The target was bovine mucosal pentraxin.

Target sequence: QKDLRGKVFIFPEQSDTAYVTLIPRVRKPLRSFTLCLKAFTDLTRPYSLFSYSTKSKDNELLLFVNKVGEYELHIGNTKVTFKVPRPPYGPVHLCVSWESVSGIAELWMNSRPVGRKGLRRGYTLGQDARIILGQEQDSFGGKFDAKQSFVGEIWDVSLWDHVVSLKNLCFTCYTSNILNWKALIYQAKGYVVVKPKL

Starting minibinder: GLYDYFKTSYSPEVTARFLIKQYLKAEDKEEFLDEVYDMLAELVQDNPEDDNLFEKVEEFVKTFVDYIKNN

The predicted pose of the binder on its target:
Amino acid sequence: QKDLRGKVFIFPEQSDTAYVTLIPRVRKPLRSFTLCLKAFTDLTRPYSLFSYSTKSKDNELLLFVNKVGEYELHIGNTKVTFKVPRPPYGPVHLCVSWESVSGIAELWMNSRPVGRKGLRRGYTLGQDARIILGQEQDSFGGKFDAKQSFVGEIWDVSLWDHVVSLKNLCFTCYTSNILNWKALIYQAKGYVVVKPKL
Amino acid sequence: GLYDYFKTSYSPEVTARFLIKQYLKAEDKEEFLDEVYDMLAELVQDNPEDDNLFEKVEEFVKTFVDYIKNN
């Protein structure tokens, strides 16, 4: 149960009560990061994939899907949008990196680059965050909206405190240092189910 | 093992101090940390409705990491 390798979180239905809270292995200000996750959904409405909220910034780090093929990355309540005009049907593997020095964010989908966008050059993410899957935080740790909730499956959530080379990354090696799927510390609330991956 | 020690203690500070001593002795520090995180994940999953335990684990991780960063 503690080792989630080969397993997924299932969010079976739309709600404002189902979510997973994650404890990061380290709490530090972030001047760079890499976030990866896998997801499978048939939603066509907006939904949250990963929400990292602080008391001062509701969307300190948010990976959000506004509509099919339109991926928003929020950093410090500022956003950029990556457009994927015919996203593949089925499970997707998403990785996004960002570095403060240049302000460059880079999105990859299914091991292929989507693009680069700039935001929040010089910014540092705050360390005192509540990290949530399944819901977007409209306030620190809460204020969920069912119309933005995730329905589907999420797995292999990984967070590094640096930019990793996504071209050469071994995704099955579980090398991340902030959130690591192999030994994820999490608490699920509401209708969330853990099952083997299909 | 470390799982039993943490579970019996319920004191994040005492458990952190003990595990820090073991960390400093560990030959493979990265492997030791993985083992600790594995056991914390198991502890939380064995008590999924215990909000107080989840908060104590969060406090423990912060304390443990702060020590490692300062040494």
């Amino acid at each position: 149960q503690k080792d989630l390798r080969g397993k997924v979180f299932i969010f079976p239905e739309q709600s404002d009560t189902a979510y997973v809270t994650l404890i990061p292995r380290v709490r530090k200000p972030l001047r760079s990061f890499t976030l990866c996750l896998k997801a499978f959904t048939d939603l066509t409405r907006p939904y949250s994939l990963f929400s990292y909220s602080t008391k001062s910034k509701d969307n300190e780090l948010l990976l959000f899907v506004n509509k099919v093929g339109e991926y928003e990355l929020h950093i410090g309540n500022t956003k950029v949008t990556f457009k994927v005009p015919r996203p593949p049907y089925g499970p997707v593997h998403l990785c996004v990196s960002w570095e403060s020095v240049s302000g460059i964010a880079e999105l990859w989908m299914n091991s292929r680059p989507v693009g680069r966008k700039g935001l929040r050059r010089g910014y540092t993410l705050g360390q005192d965050a509540r990290i949530i899957l399944g819901q977007e935080q409209d306030s620190f740790g809460g204020k969920f909206d069912a119309k933005q909730s995730f329905v589907g499956e999420i797995w292999d959530v990984s967070l590094w405190d640096h930019v990793v080379s996504l071209k050469n990354l071994c995704f099955t090696c579980y090398t991340s240092n902030i959130l690591n799927w192999k030994a994820l510390i999490y608490q699920a609330k509401g209708y969330v189910v853990v099952k083997p991956k299909l | 093992g470390l799982y039993d020690y943490f579970k019996t203690s319920y004191s994040p500070e005492v458990t952190a101090r003990f595990l820090i001593k073991q960390y400093l002795k560990a030959e493979d520090k990265e492997e030791f940390l993985d083992e600790v995180y594995d056991m914390l994940a198991e502890l939380v999953q064995d008590n999924p409705e215990d909000d107080n335990l989840f908060e104590k684990v969060e406090e423990f991780v912060k304390t443990f990491v702060d020590y490692i960063k300062n040494n």

All structures and binding effects described here were computed, and none was tested experimentally.

## Round 1: positions 9, 58, 65

Once the binder carried alanine in place of Ser9, tyrosine in place of Glu58 and phenylalanine in place of Val65, the predicted interaction weakened. Tyr58 hydrogen-bonded to target Arg27 and the Ala129 backbone, but gave up the glutamate's salt bridges to target Arg27 and Arg130. Phe65 extended the valine's contact with target Val26 to Arg25, while position 9 stayed off the interface. Binder Gln45 also lost its hydrogen bonds to target Tyr186, so polar losses may have outweighed the added packing.

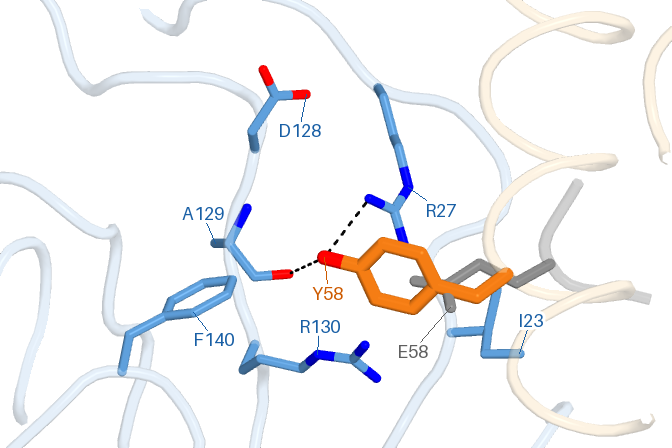
Tyrosine (orange) in place of Glu58 (gray), with target residues including Arg27, Ala129 and Arg130 (blue). Each close-up shows one of several predicted models, with close polar atoms joined by dashes; the text counts only contacts that most of the models share.

## Round 2: positions 51, 58, 65

With serine in place of Asp51, glutamine in place of Glu58 and asparagine in place of Val65, the modelled interaction suffered. No reliable pose emerged, perhaps because the acids pairing with target Lys189, Arg27 and Arg130 were gone.

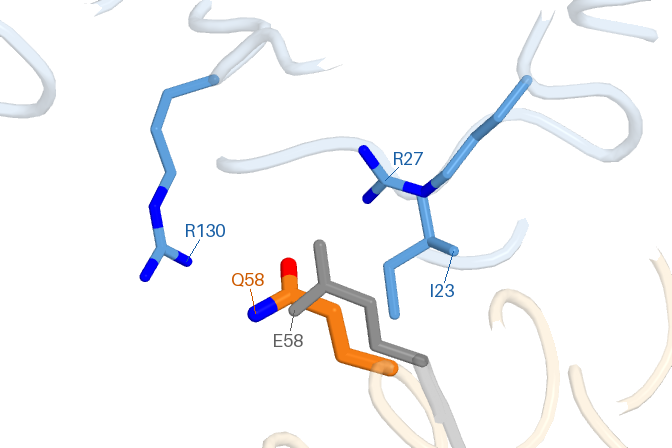
Glutamine in place of Glu58, with target Ile23, Arg27 and Arg130.

## Round 3: position 37

Glutamine in place of Tyr37 was predicted to be far worse than the incumbent, still the starting design. The tyrosine had lain against target Arg25 and hydrogen-bonded to its backbone; without it, the binder's placement became uncertain. Glutamine can also donate hydrogen bonds, so the ring's surface and reach probably mattered.

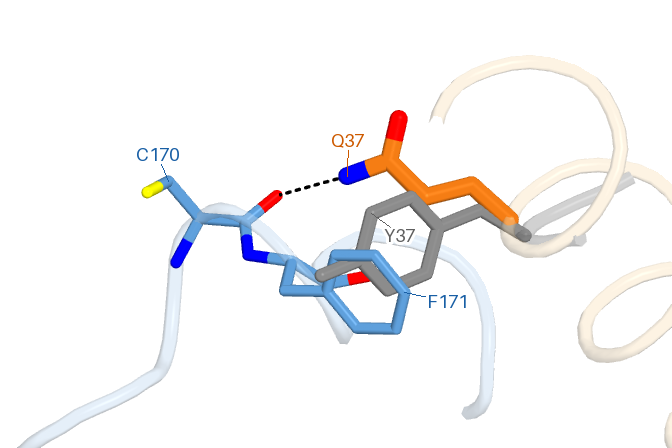
Glutamine in place of Tyr37, old binder superposed on the new pose, with target Cys170 and Phe171.

## Round 4: positions 34, 37, 41, 54

With glutamate in place of Asp34, aspartate in place of Tyr37, tyrosine in place of Ala41 and asparagine in place of Phe54, the target was expected to be held far more weakly. Asp34 had paired with target Arg25 and Lys182, Ala41 had grazed the surface around target Ile185, and Phe54 had covered target Thr21, Ile23, Tyr186 and Gln187. Removing the Tyr37 and Phe54 rings plausibly hurt, but the new pose was too doubtful to interpret.

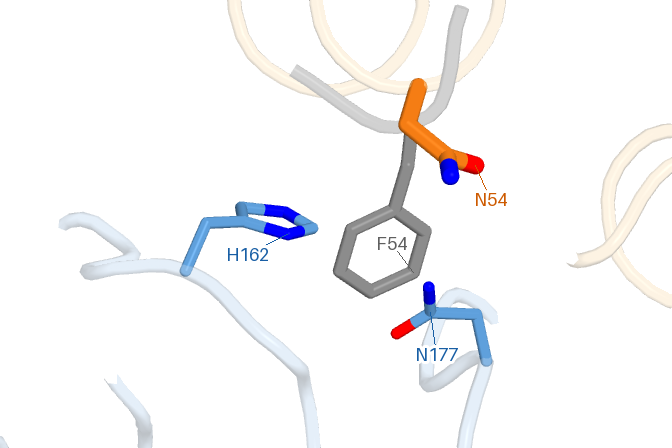
Asparagine in place of Phe54, binders superposed, with target His162 and Asn177.

## Round 5: positions 41, 54, 58

Introduced together, lysine in place of Ala41, isoleucine in place of Phe54 and glutamine in place of Glu58 severely impaired predicted binding. The binder found no convincing seat. Lysine near target Lys2, lost aromatic packing and lost salt bridges could each have contributed.

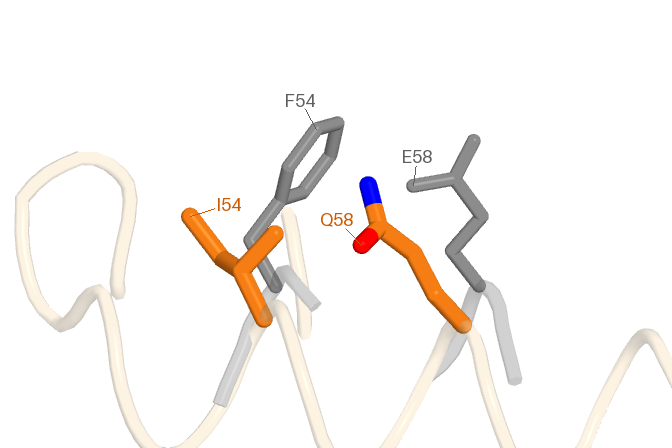
Isoleucine in place of Phe54 and glutamine in place of Glu58, binders superposed.

## Round 6: positions 12, 58, 65

Grafting on alanine in place of Pro12, tyrosine in place of Glu58 and phenylalanine in place of Val65 probably loosened the incumbent's modelled grip. Tyr58 again traded salt bridges for hydrogen bonds, while Phe65 left target Val26 and only brushed Arg25. Position 12 made no lasting contact.

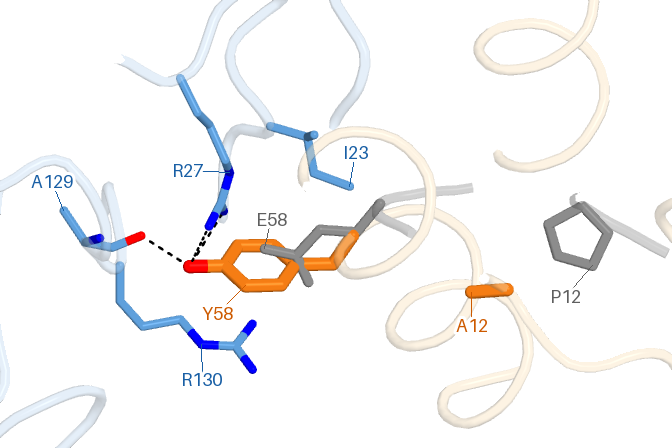
Tyrosine in place of Glu58 and alanine in place of Pro12, with target Arg27, Ala129 and Arg130.

## Round 7: position 58

Once glutamine stood in place of Glu58, the predicted interaction weakened. The pose became unreliable although the side chain kept nearly the same shape, suggesting that its charge had mattered beside target Arg27 and Arg130.

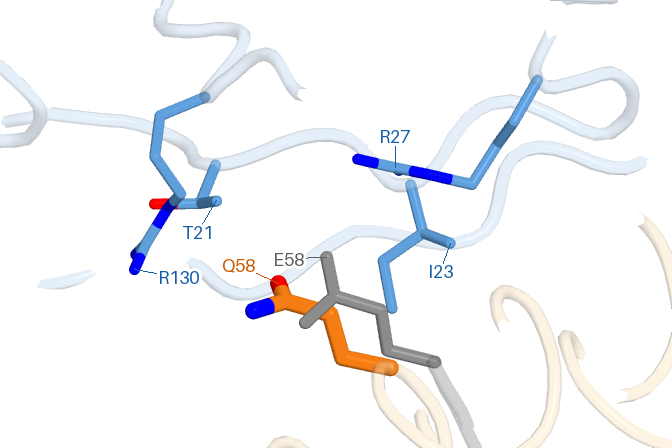
Glutamine in place of Glu58, with target Ile23, Arg27 and Arg130.

## Round 8: positions 9, 20, 65

With alanine in place of Ser9, alanine in place of Ile20 and phenylalanine in place of Val65, the computed interaction benefited greatly, and this became the incumbent. Where valine had reached only target Val26, the larger ring spanned the Arg25, Val26 and Arg27 loop. Binder Tyr37 shifted its hydrogen bonding from the backbone of target Arg25 to those of Ile23 and Ile185. Neither alanine steadily touched the target. Ala9 and Phe65 had also appeared in round 1, so the difference lay in adding Ala20, keeping Glu58, or both.

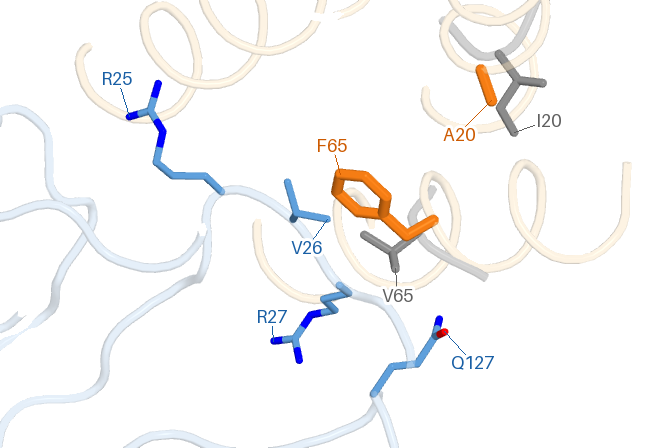
Phenylalanine in place of Val65 and alanine in place of Ile20, binders superposed, with target Arg25, Val26 and Arg27.

## Round 9: positions 13, 32, 58

Lysine in place of Glu13, tyrosine in place of Phe32 and tyrosine in place of Glu58 were predicted to roughly match the incumbent, which stayed. Tyr58 exchanged a salt bridge to target Arg130 for packing against it and a hydrogen bond to the Ala129 backbone. New salt bridges, binder Glu30 to target Arg25 and binder Glu55 to target Arg130, may have compensated. Positions 13 and 32 lay outside the interface.

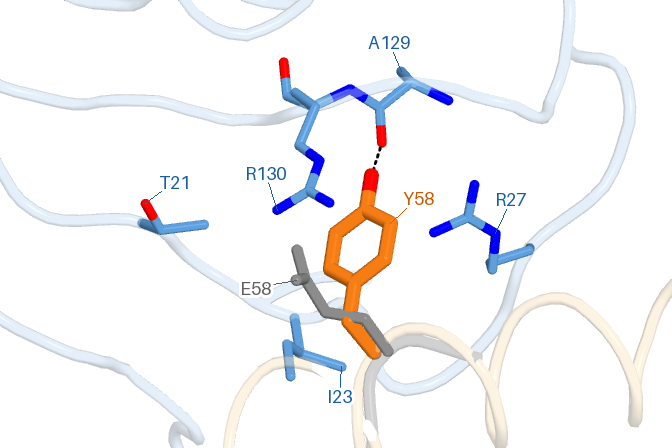
Tyrosine in place of Glu58, with target Ile23, Ala129 and Arg130.

## Round 10: positions 13, 58, 59

With lysine in place of Glu13, tyrosine in place of Glu58 and leucine in place of Glu59, a far weaker hold was expected. Tyr58 again engaged target Ala129 and Arg130, and positions 13 and 59 made no steady contact. Binder Tyr37 slipped from target Ile23 and Pro24 toward Ala183, though that hardly explained so large a drop.

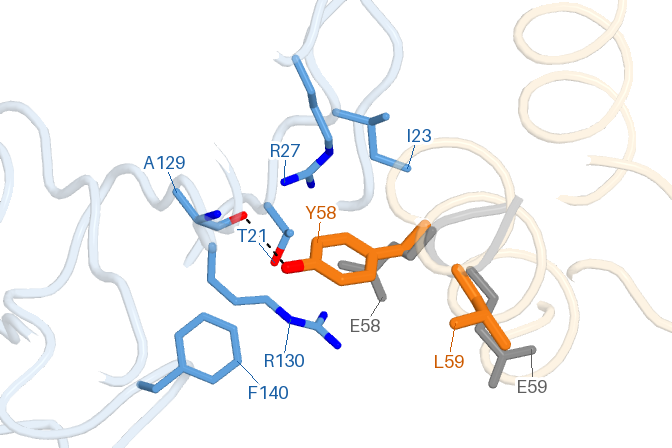
Tyrosine in place of Glu58 and leucine in place of Glu59, with target Ile23, Arg27 and Arg130.

## Round 11: positions 12, 13, 32, 58

Introduced together, alanine in place of Pro12, lysine in place of Glu13, tyrosine in place of Phe32 and tyrosine in place of Glu58 improved predicted binding and were kept. Tyr58 replaced the glutamate's salt bridge with packing against target Arg27 and Arg130 and a hydrogen bond to the Ala129 backbone. Binder Glu30 and Leu33 engaged target Arg25. Only Ala12 distinguished this design from round 9; lacking target contacts, it may have steadied its helix.

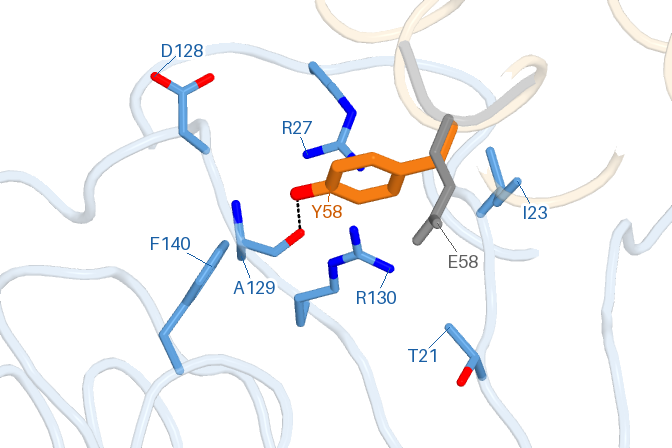
Tyrosine in place of Glu58, with target Arg27, Ala129 and Arg130.

## Round 12: positions 33, 41, 58

Grafting on glutamate in place of Leu33, methionine in place of Ala41 and glutamate in place of Tyr58 greatly loosened the modelled grip. No trustworthy pose remained. Leucine's nonpolar contact with target Arg25 and the Tyr58 ring were removed, and methionine may have been too large where alanine had fitted against target Lys2 and Ile185.

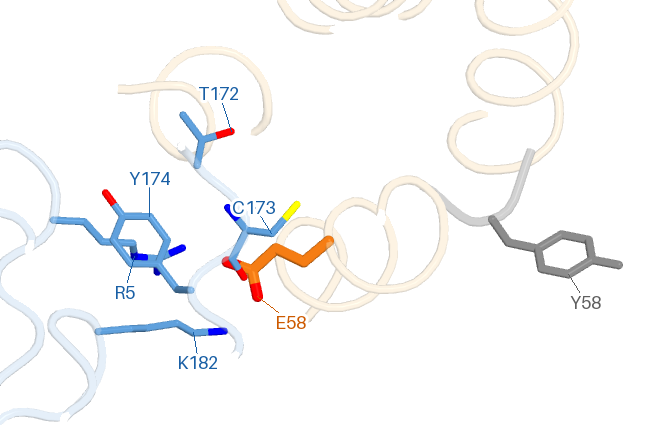
Glutamate in place of Tyr58, binders superposed, with target Arg5, Tyr174 and Lys182.

## Round 13: positions 33, 54, 65

Once the binder carried glutamate in place of Leu33, isoleucine in place of Phe54 and threonine in place of Phe65, the predicted interaction weakened sharply. Docking was uncertain; the smaller side chains at 54 and 65 presumably could not cover the target's strands and Arg25 loop as the rings had.

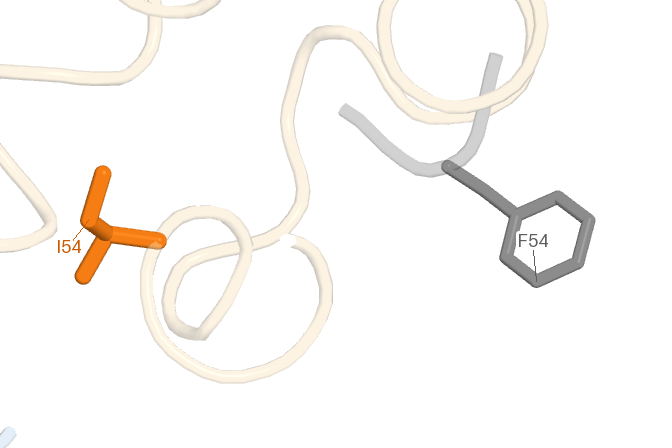
Isoleucine in place of Phe54, binders superposed.

## Round 14: positions 45, 57, 65

With glutamate in place of Gln45, isoleucine in place of Val57 and lysine in place of Phe65, the computed interaction suffered badly. Gln45 had hydrogen-bonded to the backbone of target Gln1 and Lys2, and Val57 had touched target Ile23. The new pose was unreliable, but repulsion between Lys65 and target Arg25 and Arg27 was one plausible cause.

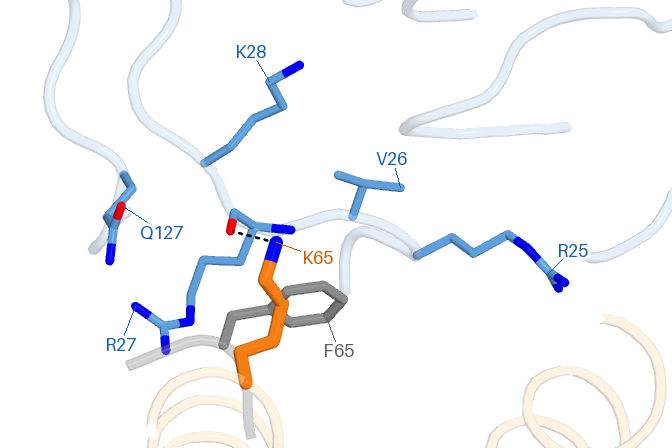
Lysine in place of Phe65, with target Arg25, Val26 and Arg27.

## Round 15: position 59

Leucine in place of Glu59 was predicted to be slightly better than the incumbent and was kept. Neither side chain steadily contacted the target, leaving the gain unexplained, although leucine suits helices. Its presence in round 10 suggested that context mattered.

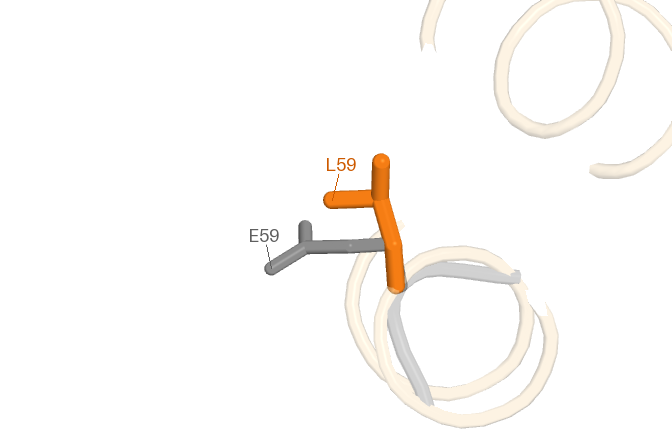
Leucine in place of Glu59, with no target residue close enough to draw.

## Round 16: positions 33, 41, 45, 51

With lysine in place of Leu33, methionine in place of Ala41, glutamate in place of Gln45 and glutamine in place of Asp51, the target was expected to be held far more weakly. The binder could not be placed with confidence. Lysine may have repelled target Arg25 and methionine crowded target Ile185, while Gln51 could not retain the salt bridge to target Lys189. Gln45 had rested against target Gln1.

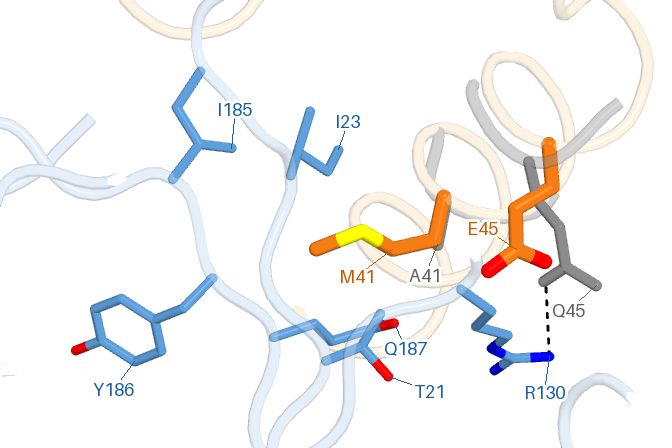
Methionine in place of Ala41 and glutamate in place of Gln45, binders superposed, with target Ile185, Tyr186 and Gln187.

## What the predictions favored

The best design came from round 15 and was predicted to bind far better than the start. It carried Ala9, Ala20 and Phe65 from round 8, Ala12, Lys13, Tyr32 and Tyr58 from round 11, and Leu59.

Final sequence: GLYDYFKTAYSAKVTARFLAKQYLKAEDKEEYLDEVYDMLAELVQDNPEDDNLFEKVYLFVKTFFDYIKNN

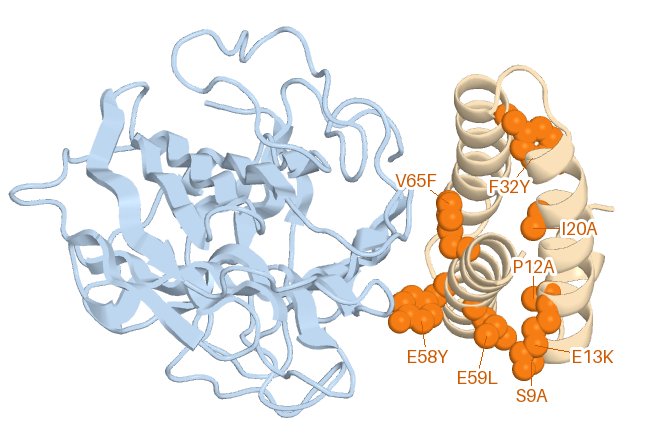
The final complex, with the target pale blue, the binder pale orange and substituted side chains as orange spheres.

The predictions favored an aromatic binding face: tyrosine at 37 to reach the backbone of target Ile23 and Ile185, phenylalanine at 54 across the strands bearing target Ile23 and Tyr186, and phenylalanine at 65 along the target's Arg25 loop. Of these, only position 37 was tested alone. Around them, the models favored nonpolar leucine at 33, small alanine at 41, and acids facing basic residues: binder Glu30 and Asp34 at target Arg25, binder Asp51 at target Lys189, and binder Glu55 at target Arg130. Position 58 accepted glutamate or, in a suitable background, tyrosine, and alanine at 12 helped from outside the interface.

They disfavored glutamine at 37 or 58 and, on the evidence of combined substitutions only, removing the rings at 54 or 65, enlarging 41, neutralizing 51, or placing a charge at 33.